# Substitutions in a nanobody against inorganic diphosphatase

The target is an inorganic diphosphatase from Bacilli, an enzyme that hydrolyses pyrophosphate to phosphate.

Target sequence: MASKSVFVKVDRPIGFSDKSHAPYPINYGYVPTVTGGDGEKQDVYIVSDLINEPLQSFEGKLIAVVHRADDNEEKWVATTENETFSAAEIAARIHFMEQYFDSTVRLI

Starting nanobody: QLQLVESGGGLVQAGGSMRLSCAASGTLSDDVSGWHRQAPGKQRELVAKIFDDKTSYDDSVKGRFTISRDNTKNTVYLQMNSLKVEDTAVYYCAAVSRRPRDILYWGQGTQVTVSS

Folding the sequences together gives this model.
Amino acid sequence: MASKSVFVKVDRPIGFSDKSHAPYPINYGYVPTVTGGDGEKQDVYIVSDLINEPLQSFEGKLIAVVHRADDNEEKWVATTENETFSAAEIAARIHFMEQYFDSTVRLI
Amino acid sequence: QLQLVESGGGLVQAGGSMRLSCAASGTLSDDVSGWHRQAPGKQRELVAKIFDDKTSYDDSVKGRFTISRDNTKNTVYLQMNSLKVEDTAVYYCAAVSRRPRDILYWGQGTQVTVSS
């Protein structure tokens, strides 16, 4: 099993809505030590049925990559050690943001 | 940082037309813009989006609604034709600013009520 551990700084936790009426439904952040395709830090969605509270940071495993057809950058998806998700389940959890893009989810 | 203000809602008879406007406090040209609606007791749903003149619509409004953008006025429009009672909802303008990172902005909403 090729498990990849990741440390995420959560700067958009569940409930983040300082410029919107709709809060973030999941924790979202970045990997401080990895630069993404656009030269910014690597963005990560945290998808979990066990985590329902805002986080400041997260350590877990990478399970998927989100590729956007109209963009050079990709997003990562991480979860807790013992959780698994299908590509469709991940797509549903990240839909709040990915609905604006032509994106695909690829399991690792 | 970006503020979105919707206008143009109100009461309209079924079969009628209405145009919604969304004025932005800043430049929209690098953003994906969209319109959502939320009917009573339902979840908010994206009904139309536009990026760089490419448009996409939910099947329930395709052929009846047209999204457009005037970058000189920083304004996004939703032209709604052949309105149905089931189009009754609060309509929200949305924008996704992709720089430096994805940020979703919402307006406060404007009520559209379609009467039979």
């Amino acid at each position: 099993m090729a498990s990849k551990s990741v440390f995420v700084k959560v700067d958009r936790p569940i409930g983040f809505s300082d410029k919107s009426h709709a809060p973030y439904p999941i924790n979202y952040g970045y990997v401080p030590t990895v630069t993404g395709g656009d030269g910014e830090k690597q963005d990560v969605y945290i998808v979990s049925d066990l985590i329902n509270e805002p986080l400041q940071s997260f350590e877990g495993k990478l399970i998927a990559v989100v590729h956007r057809a109209d963009d050079n950058e990709e997003k990562w998806v991480a979860t807790t050690e013992n959780e698994t998700f299908s590509a469709a389940e991940i797509a549903a959890r990240i839909h709040f943001m990915e609905q604006y893009f032509d994106s695909t989810v690829r399991l690792i | 940082q970006l503020q979105l203000v919707e206008s143009g809602g109100g009461l309209v008879q079924a079969g009628g037309s209405m145009r919604l406007s969304c004025a932005a406090s800043g430049t929209l040209s690098d953003d994906v813009s969209g319109w959502h609606r939320q009917a009573p007791g339902k979840q908010r749903e994206l009904v139309a989006k536009i990026f760089d003149d490419k448009t996409s619509y939910d099947d329930s409004v395709k052929g009846r609604f047209t999204i457009s953008r005037d970058n000189t006025k920083n304004t996004v429009y939703l032209q709604m034709n052949s309105l149905k009672v089931e189009d009754t909802a609060v309509y929200y303008c949305a924008a996704v600013s992709r720089r430096p990172r994805d940020i979703l902005y919402w307006g406060q909403g404007t009520q559209v009520t379609v009467s039979s």

The target's site has a hydrophobic patch (M97, Y100, F101), a charged region (D11, R12, D43, R68, D70, D71, E73, K75) and loop residues from F16 to Y24. Numbering is sequential along each chain and follows no antibody scheme.

In the starting design, our first lead, binder V32, H36, V96 and L104 gather around target Y100, while binder R98, R101 and D102 in CDR3 form salt bridges. All structures and binding outcomes here are computer predictions, not measurements.

## Step 1: V96M

V96M in CDR3 gives a far poorer predicted binder. The valine sits against target M97, Y100 and F101, where a longer side chain may not fit. The variant has no reliable pose, so crowding remains an inference.

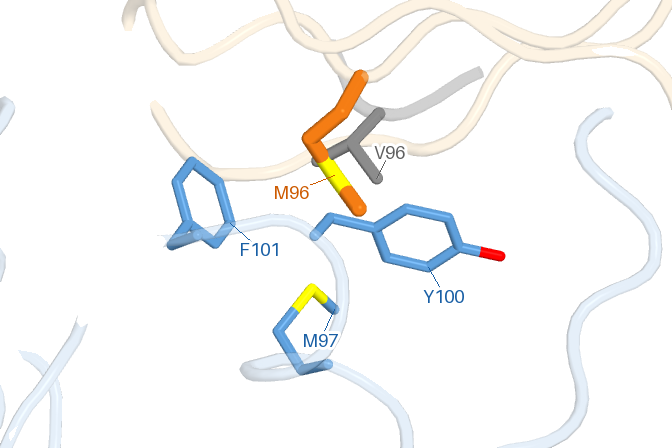
V96M beside target M97, Y100 and F101, with the old side chain gray, the new one orange and target residues blue. The close-ups each come from a single predicted structure, whose polar contacts are dashed; the text follows the consensus of the predictions, so the two can differ.

## Step 2: F51R

F51R in CDR2 leaves the ranking about level and is not kept. The phenylalanine has no stable partner, and arginine only grazes target D70 and F101. A new hydrogen bond from binder Q1 to target D18 brings no evident benefit.

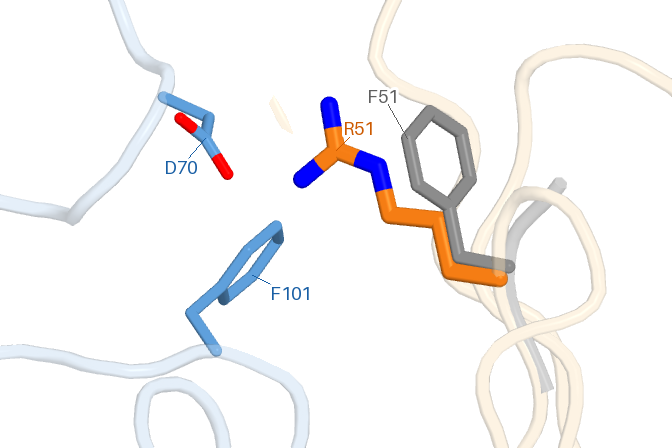
F51R with target D70 and F101.

## Step 3: P100Y and I103L

Together, P100Y and I103L in CDR3 make little difference, and the lead stays. Both original residues touch the target only lightly. The new tyrosine and binder R101 gain backbone hydrogen bonds to target R12, and the leucine rests against target R12 and H21. Added contacts do not guarantee a higher rank.

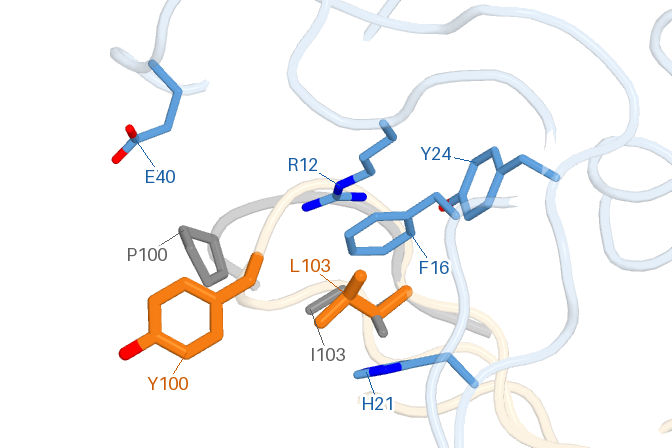
P100Y and I103L with target R12, F16, H21, Y24 and E40.

## Step 4: L104V

L104V in CDR3 ranks alongside the current lead and is set aside. Leucine contacts target Y100, while valine also reaches target M97. Binder V96 loses its own contact with that methionine, so the changes may cancel.

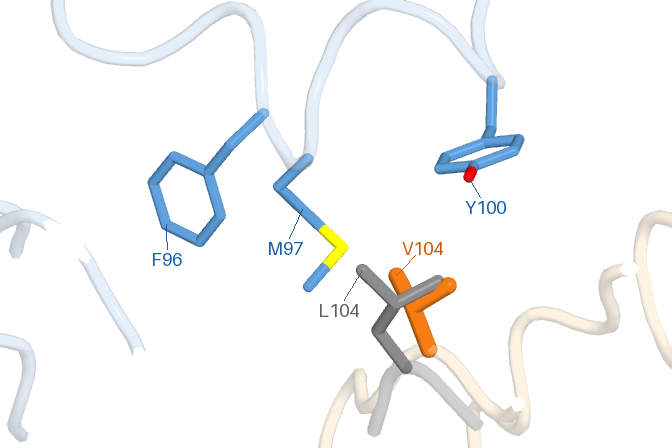
L104V with target F96, M97 and Y100.

## Step 5: P100L

With P100L, predicted binding is essentially unchanged, so proline stays. Where proline skims target D38 and E40, leucine brings the backbone hydrogen bonds seen in step 3. Binder I103 also reaches target F16, without a clear gain.

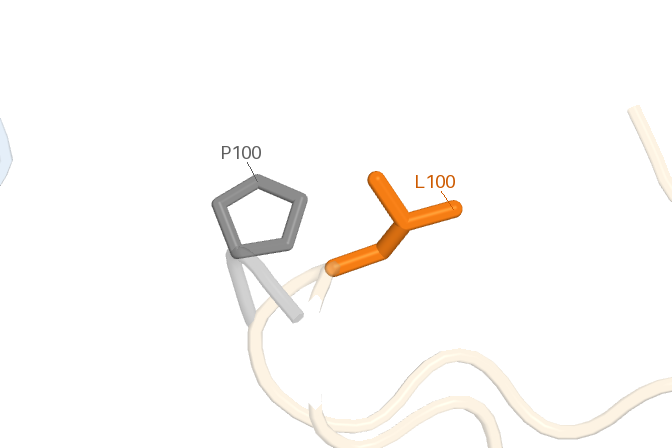
P100L, with the old binder laid onto the new pose and no target residue near enough to draw.

## Step 6: I103E

I103E ranks about the same and is not adopted. Glutamate replaces glancing contacts with a salt bridge to target R12 and a hydrogen bond to target H21. The cost of stripping water from a carboxylate may offset these bonds.

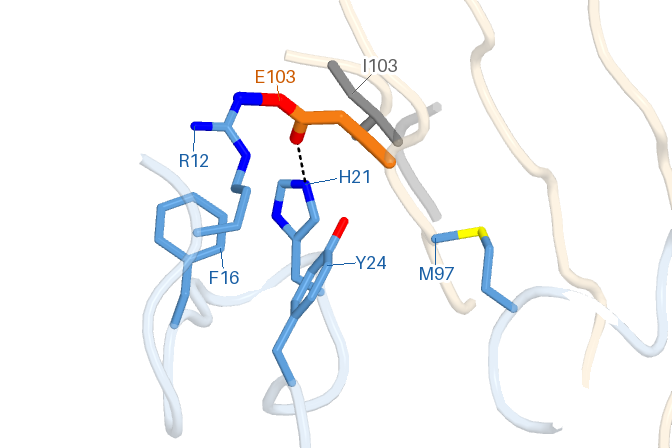
I103E with target R12, F16, H21, Y24 and M97.

## Step 7: P100N

P100N is neither a better nor a poorer predicted binder, and the lead stands. Like tyrosine and leucine, asparagine forms a backbone hydrogen bond to target R12. Replacing proline frees a backbone NH, which may explain why such different residues share this bond.

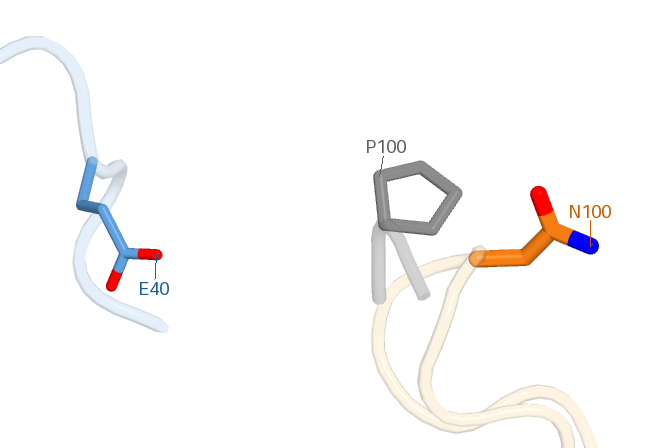
P100N with target E40.

## Step 8: R98D

R98D in CDR3 ranks lower. Arginine forms a salt bridge with target D71 and lies against target F101. The variant cannot be placed with confidence, but a short acidic side chain would plausibly turn that attraction into repulsion.

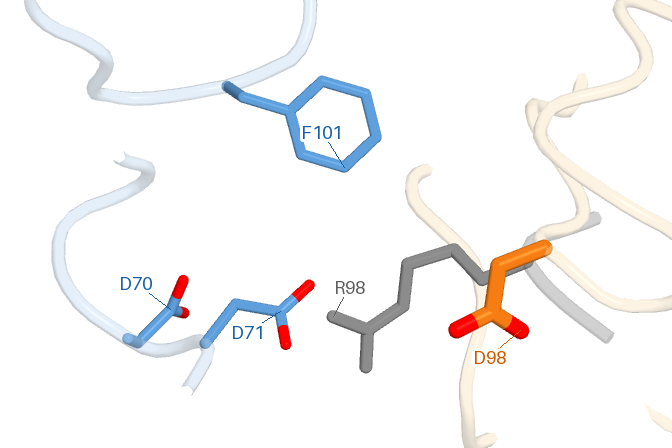
R98D with target D70, D71 and F101.

## Step 9: L104D and Y105I

Combining L104D and Y105I in CDR3 yields a much poorer predicted binder. In the lead, the leucine contacts target Y100 and the tyrosine brushes target S20. Placing a charge against the hydrophobic patch is a likely cost, but there is no dependable pose and neither substitution is tested alone.

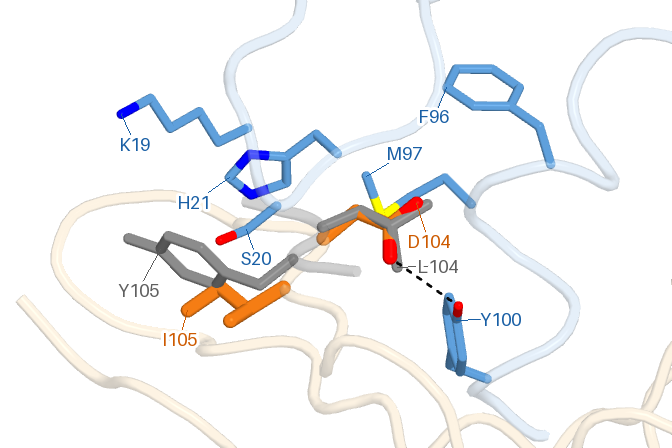
L104D and Y105I with target K19, S20, H21, F96, M97 and Y100.

## Step 10: R98Y

R98Y drops the design far below the current lead. Tyrosine could in principle lie against target F101, but it cannot replace the salt bridge to target D71. Although the pose is uncertain, both replacements at this position suggest that the positive charge matters.

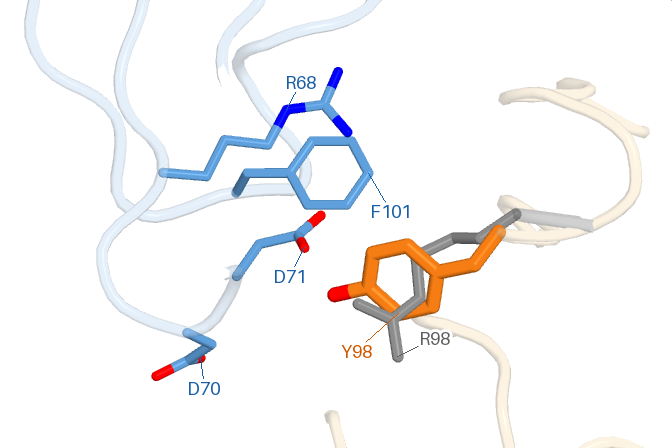
R98Y with target R68, D70, D71 and F101.

## Step 11: I103Q and L104W

The pair I103Q and L104W ranks lower. Glutamine makes a lightly engaged position polar, and tryptophan may be too bulky for leucine's place against target Y100. No trustworthy pose emerges, and the two effects cannot be separated.

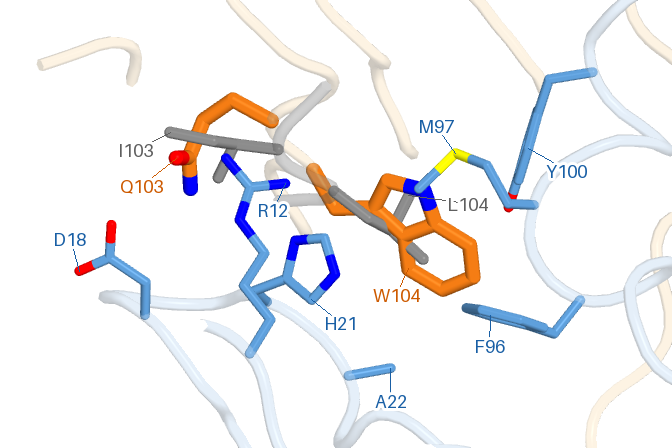
I103Q and L104W with target R12, D18, H21, A22, F96, M97 and Y100.

## Step 12: I103L and L104V

I103L with L104V is a better predicted binder and becomes the current lead. Where isoleucine only skirts the target, leucine settles against target R12, F16, H21 and Y24. Valine contacts target M97 and Y100 and makes a backbone-to-backbone hydrogen bond with target A22, although binder H36, A94 and V96 lose some packing.

L104V alone is neutral, as is I103L alongside P100Y. The two neighbours may therefore cooperate, with the smaller valine letting the leucine seat more fully.

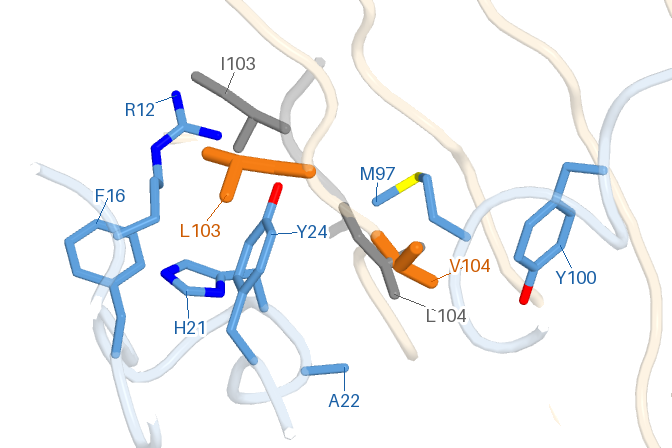
I103L and L104V with target R12, F16, H21, A22, Y24, M97 and Y100.

## Step 13: F51R

On the new lead, F51R ranks about equally and is not retained. Arginine exchanges a faint contact with target D70 for a salt bridge to target D71. Water competes for surface charges, which may limit this bridge's value.

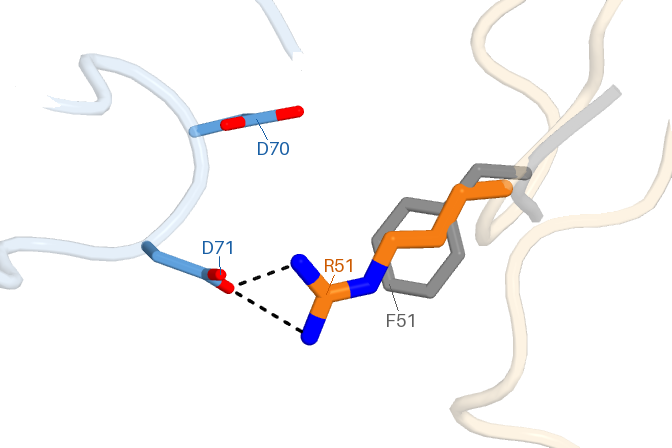
F51R with target D70 and D71.

## Step 14: P100E

P100E ranks higher and is carried forward. Proline has no steady partner in the preceding lead, whereas glutamate and binder R101 both gain backbone hydrogen bonds to target R12. Binder H36 regains its packing against target Y100, while binder D102 loses backbone bonds to target R12 and Y24.

Tyrosine, leucine and asparagine gain the same backbone bonds without benefit. Glutamate's charge may suit the nearby target R12, though no salt bridge appears. The substitutions from step 12 may also contribute, since those earlier variants lack the pair.

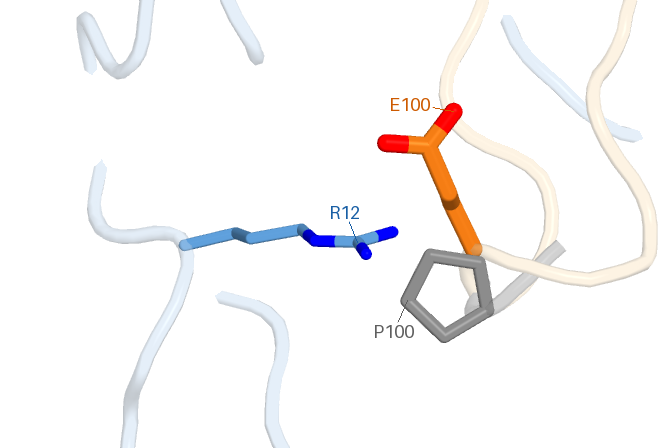
P100E with target R12.

## Step 15: K54R

K54R in CDR2 has no appreciable effect on rank, so lysine stays. Lysine makes no lasting contact and arginine merely brushes target D70, as one might expect of a conservative substitution at the rim.

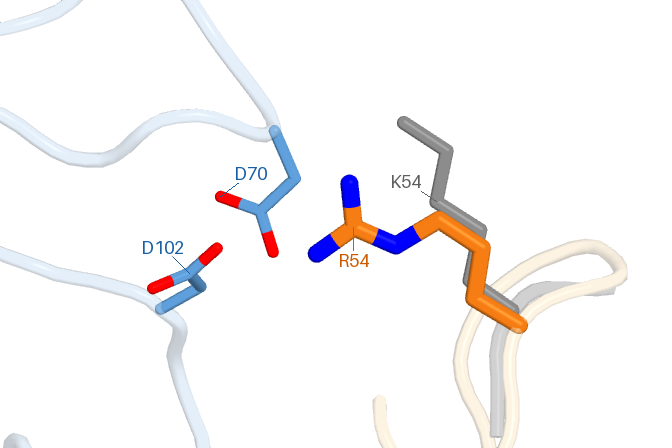
K54R with the target's D70 and D102.

## Step 16: V32W

V32W in CDR1 makes a far poorer predicted binder. Both side chains contact target Y100 and F101, and binder L46 loses its contact with target Y100. The contacts hardly explain so large a drop, though the bulky ring may disturb a close fit.

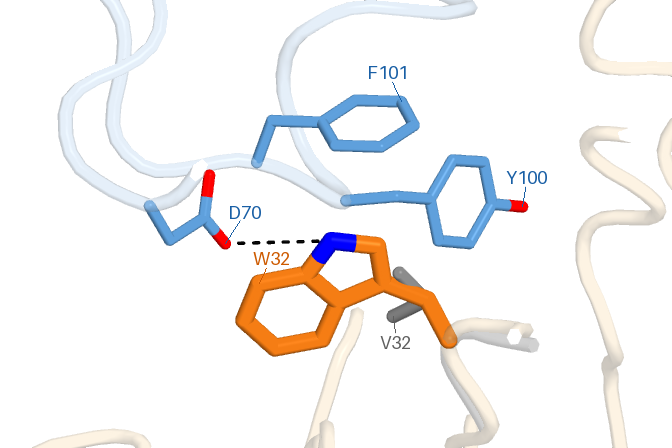
V32W with target D70, Y100 and F101.

## Step 17: F51R

F51R, now on the lead carrying P100E, ranks higher and is kept. Phenylalanine has no stable contact, whereas arginine hydrogen-bonds to the backbone of target D70. Elsewhere, binder L103 loses target F16, and binder D102 comes near the like-charged target E73.

The same substitution is neutral in steps 2 and 13. The altered CDR3 may position arginine better for this backbone bond.

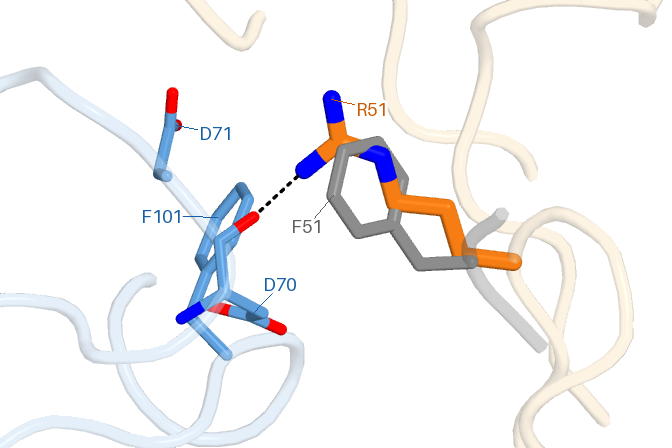
F51R with target D70, D71 and F101.

## Step 18: R98Y

Applied to this lead, R98Y ranks lower. Tyrosine preserves the contact with target F101 but gives up salt bridges to target D71 and E73. That loss appears to outweigh any relief from removing a positive charge near target R68.

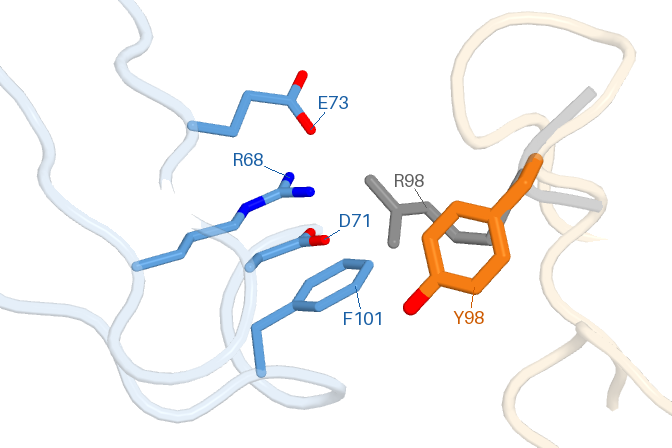
R98Y with target R68, D71, E73 and F101.

## The resulting design

The best design comes from step 17 and carries F51R, P100E, I103L and L104V. It ranks far higher than the start, and its interface is predicted with moderate confidence.

Final sequence: QLQLVESGGGLVQAGGSMRLSCAASGTLSDDVSGWHRQAPGKQRELVAKIRDDKTSYDDSVKGRFTISRDNTKNTVYLQMNSLKVEDTAVYYCAAVSRRERDLVYWGQGTQVTVSS

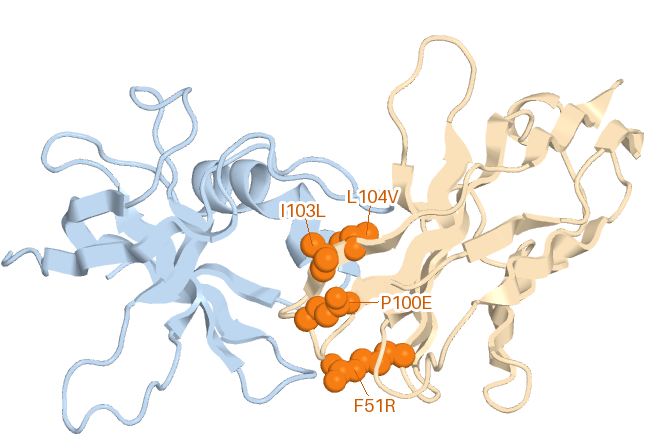
The final complex, with the target pale blue, the binder pale orange and the substituted side chains as orange spheres.

## What this target wants from a binder

Around target M97, Y100 and F101, the predictions favor compact hydrophobic side chains: valines at binder positions 32, 96 and 104. The binder's H36, L46 and K49 also surround target Y100, with H36 hydrogen-bonding to it.

In the charged region, they favor complementary charges. Binder R98 pairs with target D71 and E73. Binder R101 pairs with target D11 and D43, and binder D102 with target R68 and K75, though neither binder position is varied here.

Toward the edges, they favor binder L103, combined with V104, against target R12 and H21, and binder E100 near target R12. With those in place, they also favor binder R51 beside the backbone of target D70.

The predictions argue against extra bulk at binder positions 32 and 96, and against losing binder R98. Aspartate or tryptophan at binder position 104 also looks risky, although each is seen only alongside another substitution.